# Mutating a minibinder against a DUF1284 protein

The target was a DUF1284 domain-containing protein from Oscillospiraceae.

Target sequence: MRALRGHHMFCTRLFSGSGYNQAFADNMGRLVENMQKGEKFQLVQGNDDICRYCPNREPEGCALGTEDVQRRDAAAMEVTGTAPGQVLDWAELRERLEKLSEEDFRYVCGDCRWQREGLCSYPLLKERTRP

Starting binder: SLFDATMDAFDELLEEKYGDDEEEKRFSRRNFKSNLEEASSDEEIREKLRKMLNGDPGFILPGINAVLKEEENRERLRKVLEKFN

Co-folded model of the target and the binder:
């Protein structure tokens, strides 16, 4: 069972093959593929199984801004009604993300570099959460 | 080496684009360098660069894409590839 931090619920759903490097992208792709096949994941605080392969990972934080990513994690759990320790699958995640407004998306993903580069967007989230 | 020449060229592009925005330079450099460090040969470096420069699926990367959007910047990196042909 893979561990995901809060905002990675969004990143896995929005993943289109791009990553910070190939190791990151390969790991994300395997994780997403396995979840699509029914593998469950557990919500955690701090560095998770995606961070394990990220070039921005630090021992106790993130080079992209430890406090910013922690805020995004909390925001993601808030808008999806989830908490650390909770176990979900891909179908349950889809249902929770499907209900989100554009304001909810901006609350979690606003000013994220992926969003600024046009690689993530609210329209893409809506497409990726269709039944 | 191809690695060193590529990093030197990318660092010049970062300085021109971001100037004294040290955070953005560090982010972009870190991600670019980490991609090149995954290569085990000059041929793998060339392959990665070609995919980045062409905008191939999976190679449109945060920070790197911001630098490579401009054709002039892409051309400067292509010249590094030609030099180490």
């Amino acid at each position: 069972m893979r561990a995901l931090r809060g905002h990675h619920m969004f990143c896995t759903r929005l993943f289109s093959g791009s990553g910070y490097n190939q190791a990151f992208a390969d790991n994300m792709g395997r994780l997403v593929e396995n979840m699509q096949k029914g593998e469950k994941f557990q919500l955690v605080q701090g560095n998770d199984d995606i961070c394990r392969y990220c070039p921005n990972r630090e021992p106790e934080g993130c080079a992209l801004g430890t406090e910013d990513v922690q805020r995004r994690d909390a925001a993601a759990m808030e808008v999806t009604g989830t908490a650390p320790g909770q176990v979900l699958d891909w179908a349950e995640l889809r249902e929770r993300l499907e209900k989100l407004s554009e304001e909810d998306f901006r609350y979690v993903c606003g000013d994220c570099r992926w969003q600024r580069e046009g690689l993530c967007s609210y329209p893409l989230l809506k497409e990726r959460t269709r039944p | 080496s191809l690695f060193d020449a590529t990093m030197d060229a990318f660092d010049e592009l970062l300085e021109e684009k971001y100037g004294d925005d040290e955070e953005e330079k560090r982010f972009s450099r870190r991600n670019f360098k980490s991609n090149l460090e995954e290569a085990s040969s000059d041929e793998e470096i060339r392959e990665k660069l070609r995919k980045m420069l062409n905008g191939d699926p999976g190679f449109i990367l945060p920070g790197i894409n911001a630098v490579l959007k401009e054709e002039e910047n892409r051309e400067r990196l292509r010249k590094v590839l030609e030099k180490f042909n």

All structures and binding effects described here were predicted from computer models rather than measured.

## Helix 2 of the binder

For the Glu24Gln+Arg30Gln mutant, binding was predicted to be worse than for the template, meaning the best design so far, here the starting binder. In the template, the binder's Glu24 formed a salt bridge with target Arg113, and its Arg30 lay against target Asn56. Glutamine kept both sites polar but removed their charges. The mutant could not be placed reliably on the target, so loss of the salt bridge was only a possible explanation.

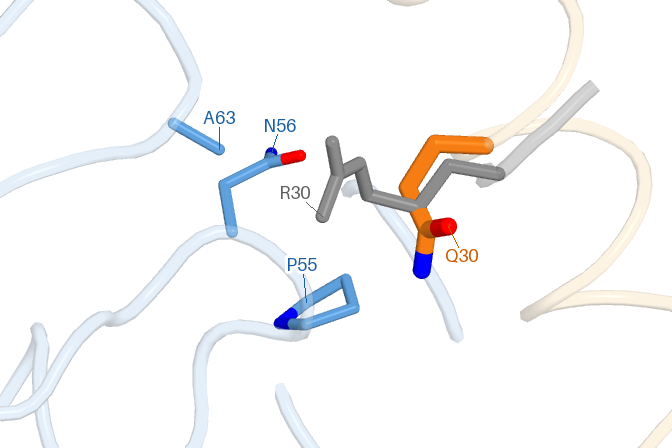
Arg30Gln is shown near target Pro55, Asn56 and Ala63, with the old side chain gray, the new one orange and the target's residues blue. Throughout, dashed lines are the polar contacts of just the one model drawn; only those that persist from model to model count as bonds in the text.

Binding computed for Glu24Lys+Glu38Ser was much weaker. Lysine put a positive charge at a site that had faced target Arg113. The binder's Glu38 had rested against target Asn21 and Gln22 and hydrogen-bonded to the backbone of Gln22 and Ala23, which serine was probably too short to reach. No dependable model of the complex emerged, and either mutation could have done the damage.

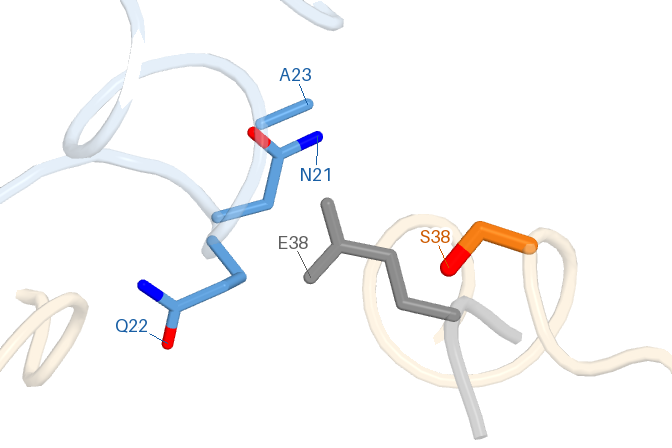
Glu38Ser is shown beside target Asn21, Gln22 and Ala23.

Once Glu23Ile+Arg30Glu was made, the binder was expected to grip far more loosely than the template. Like its neighbor, the binder's Glu23 had formed a salt bridge with target Arg113, which isoleucine could not supply. Arg30Glu reversed the charge beside target Asn56. The mutant's position on the target was uncertain, and the two effects could not be separated.

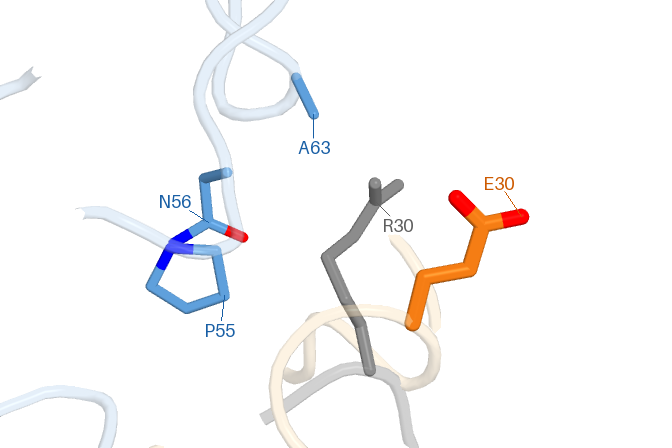
Arg30Glu is shown near target Pro55, Asn56 and Ala63, with the mutant overlaid on the template's pose.

The Phe27Ala+Glu38Arg mutant was predicted to bind less avidly than the template. The ring of the binder's Phe27 had sat against target Tyr20, Leu64 and Arg113, a surface that alanine could scarcely cover. Arginine, whose side chain donates hydrogen bonds, also seemed a poor substitute for an acceptor such as glutamate. Both explanations remained inferences, because the complex could not be modelled with confidence.

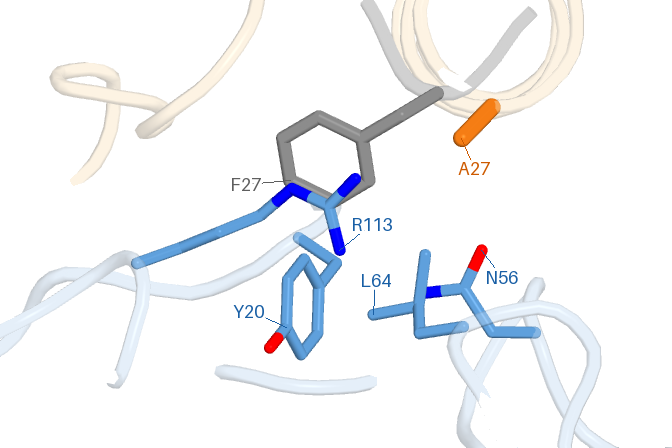
Phe27Ala is shown among target Tyr20, Asn56, Leu64 and Arg113.

The Phe27Tyr+Glu38Lys mutant was dropped, with worse predicted binding. Tyrosine added a hydroxyl to the ring that had faced target Tyr20 and Leu64, and burying a hydroxyl without a partner is costly. Lysine removed the acceptor for the backbone of target Gln22 and Ala23. With no reliable structure, and with Glu38 replaced again, the result said little about binder position 27 alone.

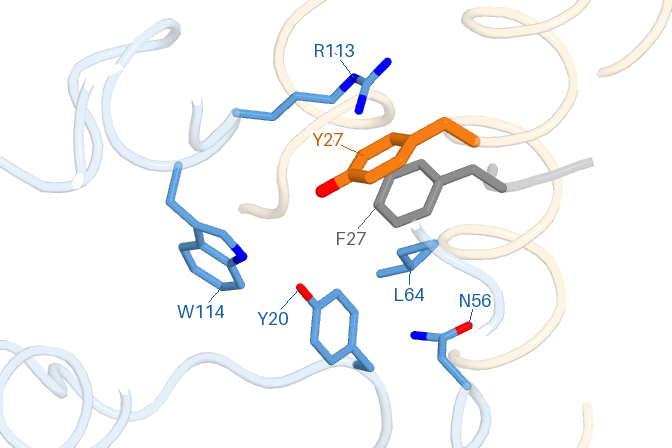
Phe27Tyr is shown among target Tyr20, Asn56, Leu64, Arg113 and Trp114.

For the Glu24His+Arg30Phe mutant, predicted binding was far worse. Histidine offered no negative charge to target Arg113, and phenylalanine put a rigid, nonpolar ring where a flexible arginine had met target Asn56. Either could have been a poor match for these polar partners, but the modelling gave no trustworthy arrangement in which to check.

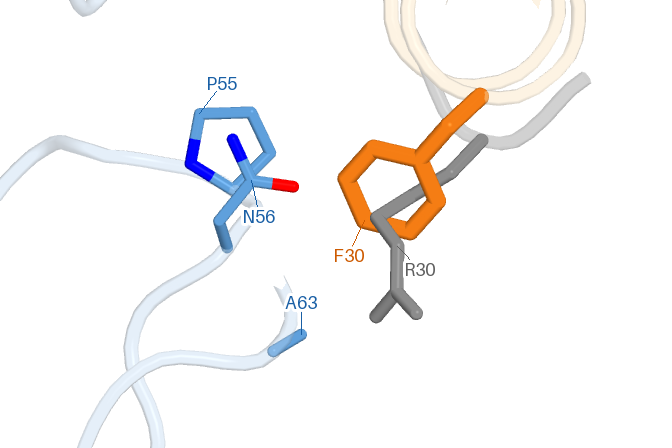
Arg30Phe is shown near target Pro55, Asn56 and Ala63.

## The binder's loops and the middle of helix 2

Binding computed for Leu61Pro+Glu70Asp was tighter, and this mutant became the template. In the loop before helix 4, the binder's Leu61 had touched target Ser18 and Gly19, whereas Pro61 leaned on target Tyr20. Proline restricts a loop's backbone and sits well against aromatic rings, which may have helped. Elsewhere, the binder's Glu24 gained a salt bridge with target Arg116. Binder position 70 had no lasting contact before or after, although a contribution from it could not be excluded.

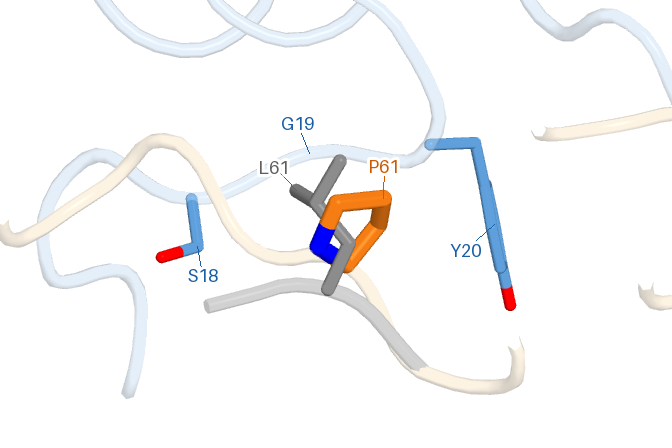
Leu61Pro is shown beside target Ser18, Gly19 and Tyr20.

With Arg30Ala+Ser34Gly in place, the binder was expected to hold the target much more loosely. In the template, Arg30 lay against target Asn56, while Ser34 hydrogen-bonded to target Asn21 and touched target Pro55. The mutations cut back both side chains, and glycine also tends to destabilize a helix. Lost contacts and a less stable helix 2 were both plausible causes, though no bound structure could be settled on.

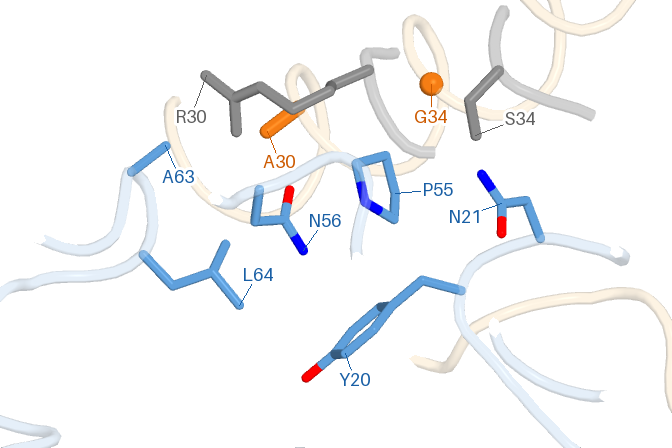
Arg30Ala+Ser34Gly is shown with target Tyr20, Asn21, Pro55, Asn56, Ala63 and Leu64.

The Asn31Gln+Asn35Ser mutant was predicted to bind less avidly than the template. The binder's Asn31 had rested on target Tyr20, while the longer Gln31 hydrogen-bonded to target Asn56 instead. The binder's Asn35 had bonded to the backbone of target Tyr20 and pressed against Asn21, but Ser35 only grazed Asn21. Binder Pro61 gained contact with target Trp114, yet the binder-to-target pairings of Glu23 with Arg113, Glu24 with Arg116 and Phe27 with Tyr20 were lost. Side-chain length here appeared to affect how the whole helix sat.

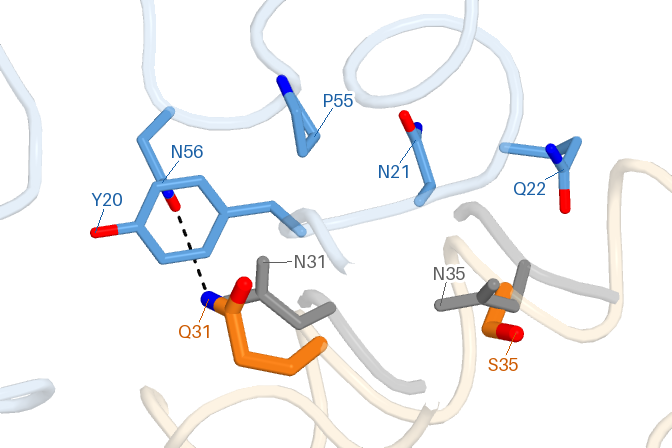
Asn31Gln+Asn35Ser is shown with target Tyr20, Asn21, Gln22, Pro55 and Asn56.

The Lys48Arg+Ile60Arg mutant was set aside, as its predicted binding was worse. Before and after, binder position 48 in helix 3 only brushed target Gln22, and loop position 60 only brushed target Ser18 and Leu119. Binder Pro61 gained contact with target Trp114, but Glu24 lost its bridge to target Arg116, and Asn35 let go of target Tyr20 and Asn21. The arginines thus added no firm contact of their own, and the cost seemed to be indirect.

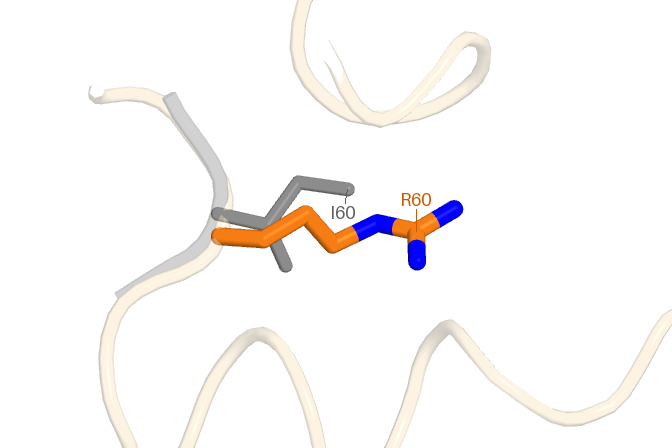
Ile60Arg is shown with no target residue close enough to be drawn.

For the Leu53Ile+Ile60Lys mutant, predicted binding was better, and both mutations were carried forward. Binder position 53, in helix 3, had no steady contact in either form. Lys60 hydrogen-bonded to target Ser18 through its own backbone, as Ile60 had in the starting design, so this bond did not require a charge. In the binder's helix 4, Ala66 now lay against target Glu117 and Lys69 bonded to that residue's backbone. Meanwhile, binder Arg30 and Ser34 lost their close fit with target Asn56 and Pro55, respectively. The gain may have come from a small shift favoring helix 4, but neither mutation could be credited alone.

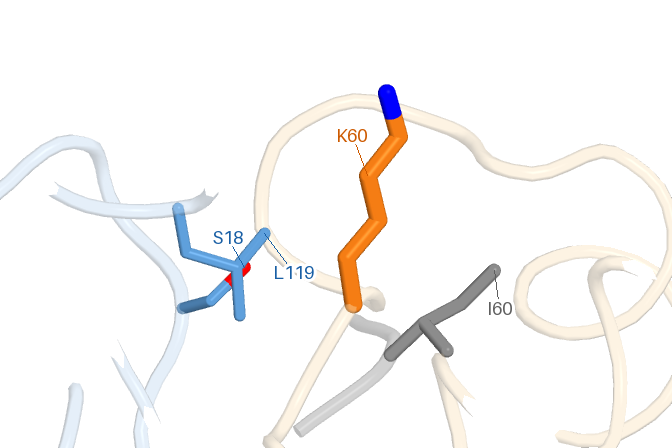
Ile60Lys is shown with target Ser18 and Leu119.

## The ends of helix 2

Binding computed for Glu38Met was weaker. Methionine merely skimmed target Ala23, giving up glutamate's contacts with target Asn21 and Gln22 and its hydrogen bonds to the backbone of Gln22 and Ala23. Those residues begin a target helix, where exposed backbone NH groups welcome a carboxylate, and this single mutation suggested that the pairing mattered. Binder Arg30 settled back against target Asn56, but Glu24 lost target Arg116, and Ala66 and Lys69 lost contacts with target Glu117.

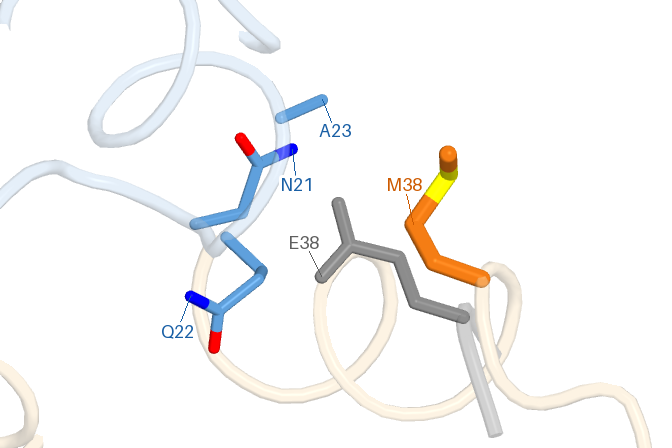
Glu38Met is shown beside target Asn21, Gln22 and Ala23.

Once Glu24Asp+Glu38Asp was made, the expected grip was looser than the template's. Each side chain kept its charge and lost one methylene group. The binder's Asp24 still bridged to target Arg113 and Arg116, but Asp38 made no lasting contact. Binder Arg30 and Ser34 regained their fit with target Asn56 and Pro55, while Ala66 and Lys69 released target Glu117. The contacts suggested that position 38 needed reach as well as charge, although Glu24Asp may have shared the cost.

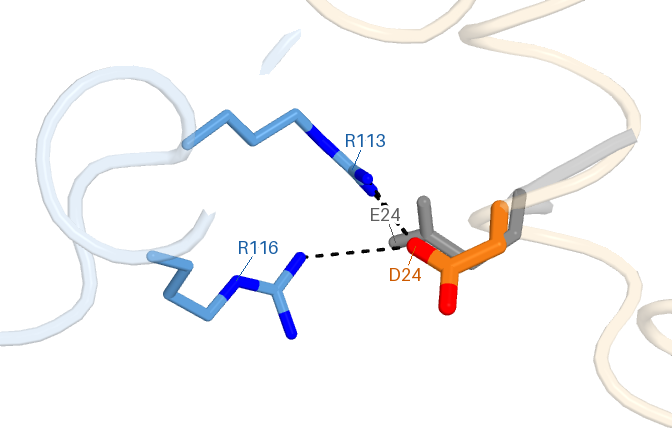
Glu24Asp is shown with target Arg113 and Arg116.

The Ser34Ala+Glu38Met mutant was predicted to bind far less avidly, and its placement on the target was unresolved. Alanine lacked the hydroxyl with which the binder's Ser34 had bonded to target Asn21. Because Glu38Met alone had been less damaging, that hydroxyl probably mattered, at least once the glutamate's hold on the same part of the target was gone.

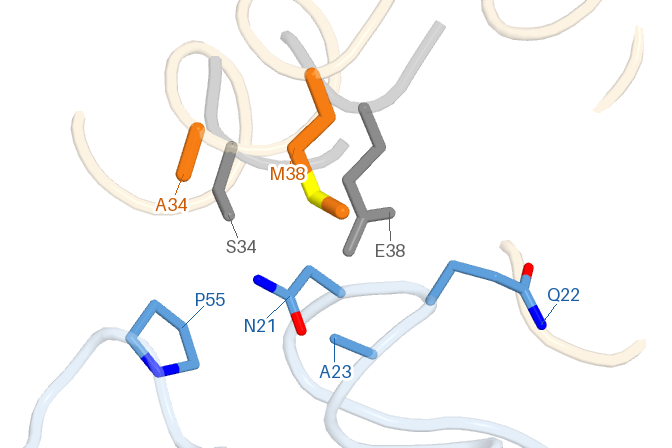
Ser34Ala+Glu38Met is shown with target Asn21, Gln22, Ala23 and Pro55.

## The loop before helix 4 and the patch around target Leu64

The Asp56Thr mutant was kept as the new template, with better predicted binding. Neither side chain at this binder loop position made steady contact with the target, and no contacts changed elsewhere, so they did not explain the gain. An effect on loop shape or overall charge was possible.

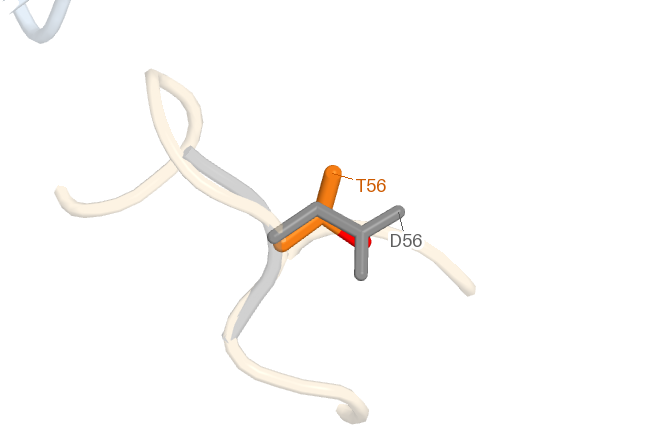
Asp56Thr is shown with no target residue near enough to be drawn.

For the Thr6Ser+Phe27Val mutant, predicted binding was better, and both mutations entered the template. Binder position 6, in helix 1, had no regular contact before or after. Val27 still met target Leu64 and Arg113 but no longer reached Tyr20. Nearby, the binder's Arg30 gave up a hydrogen bond to target Asn56, and instead bonded to the backbone of target Pro55, formed a salt bridge with Glu58 and lay against Ala63. The smaller valine may have left room for this rearrangement, though it was not tested without Thr6Ser.

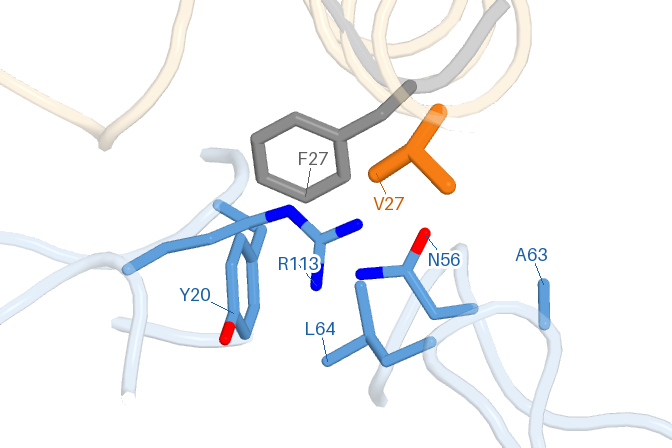
Phe27Val is shown among target Tyr20, Asn56, Ala63, Leu64 and Arg113.

Binding computed for Lys60Met was weaker. In this template, Lys60 made only glancing contact with target Ser18, Trp114 and Leu119, and Met60 was similarly marginal against Ser18 and Leu119. Binder Arg30 traded its bridge to target Glu58 for contact with Asn56. Binder Pro61 gained target Trp114, but Pro62 lost target Tyr20 and Lys69 lost its bond to target Glu117. Lysine's advantage therefore seemed indirect, and charge alone was a doubtful explanation, since the earlier mutant containing Ile60Arg had also fared worse.

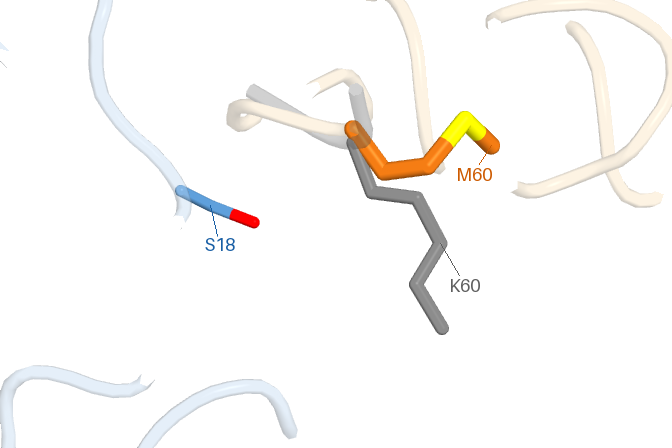
Lys60Met is shown near target Ser18.

With Val27Phe+Ala66Glu in place, the binder was expected to grip more loosely than the template. The restored Phe27 reached target Tyr20 again, but binder Arg30 returned to target Asn56 and lost its bonds to Pro55 and Glu58, consistent with the idea that the ring crowded it. The binder's Glu66 kept alanine's contacts with target Glu117 while bringing like charges close together. Binder Lys60 gained contacts with target Ser18 and Leu119, and Glu24 lost its bridge to target Arg116. Crowding, repulsion or both could have accounted for the result.

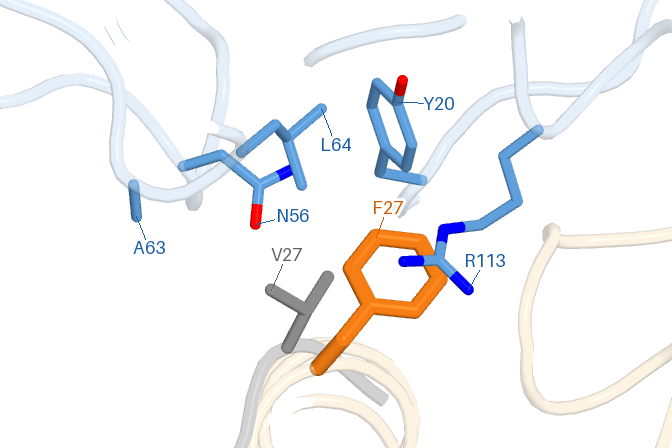
Val27Phe is shown among target Tyr20, Asn56, Ala63, Leu64 and Arg113.

## The whole interface

The best design was Thr6Ser+Phe27Val+Leu53Ile+Asp56Thr+Ile60Lys+Leu61Pro+Glu70Asp. It was predicted to bind far better than the starting binder, and its interface was modelled with confidence.

Final binder: SLFDASMDAFDELLEEKYGDDEEEKRVSRRNFKSNLEEASSDEEIREKLRKMINGTPGFKPPGINAVLKDEENRERLRKVLEKFN

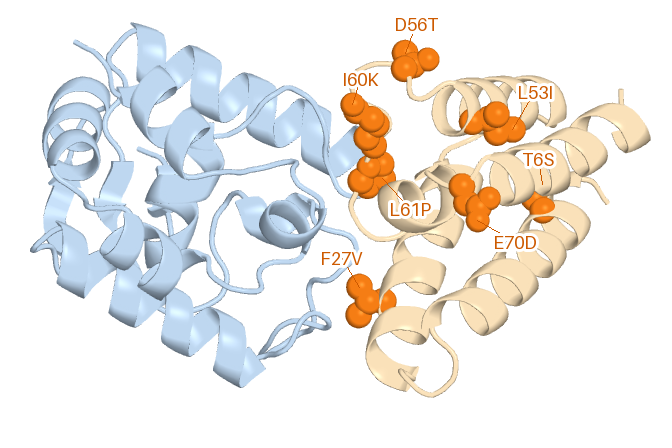
The final complex is shown with the target pale blue, the binder pale orange and the side chains that differ from the start as orange spheres.

Along the binder's helix 2, the predictions favored an acidic residue at position 24, facing target Arg113 and Arg116, and glutamate at 38, long enough to reach the backbone of target Gln22 and Ala23. Between them, they favored a compact hydrophobic valine at 27 against target Leu64, and arginine at 30 with room to reach target Pro55 and Glu58. The binder's small polar Asn31, Ser34 and Asn35 suited the target loop at Tyr20 and Asn21.

In the binder's loop, the predictions favored lysine over methionine at 60, and threonine over aspartate at 56. Prolines at 61 and 62 both met target Tyr20, with Pro62 also covering Arg113, Trp114 and Leu119. The binder's Gly63, Asn65, Ala66 and Lys69 held target Glu117 without bringing an acidic side chain to it.

Most mutations came in pairs, so the warnings applied more firmly to combinations than to single sites. The predictions disfavored removing the acids facing target Arg113, replacing binder Arg30, stripping the hydroxyl from Ser34, resizing Asn31 and Asn35, and placing a negative charge beside target Glu117. Every mutant that replaced the binder's Glu38, whether with a shorter, a nonpolar or a positive side chain, was predicted to bind more weakly.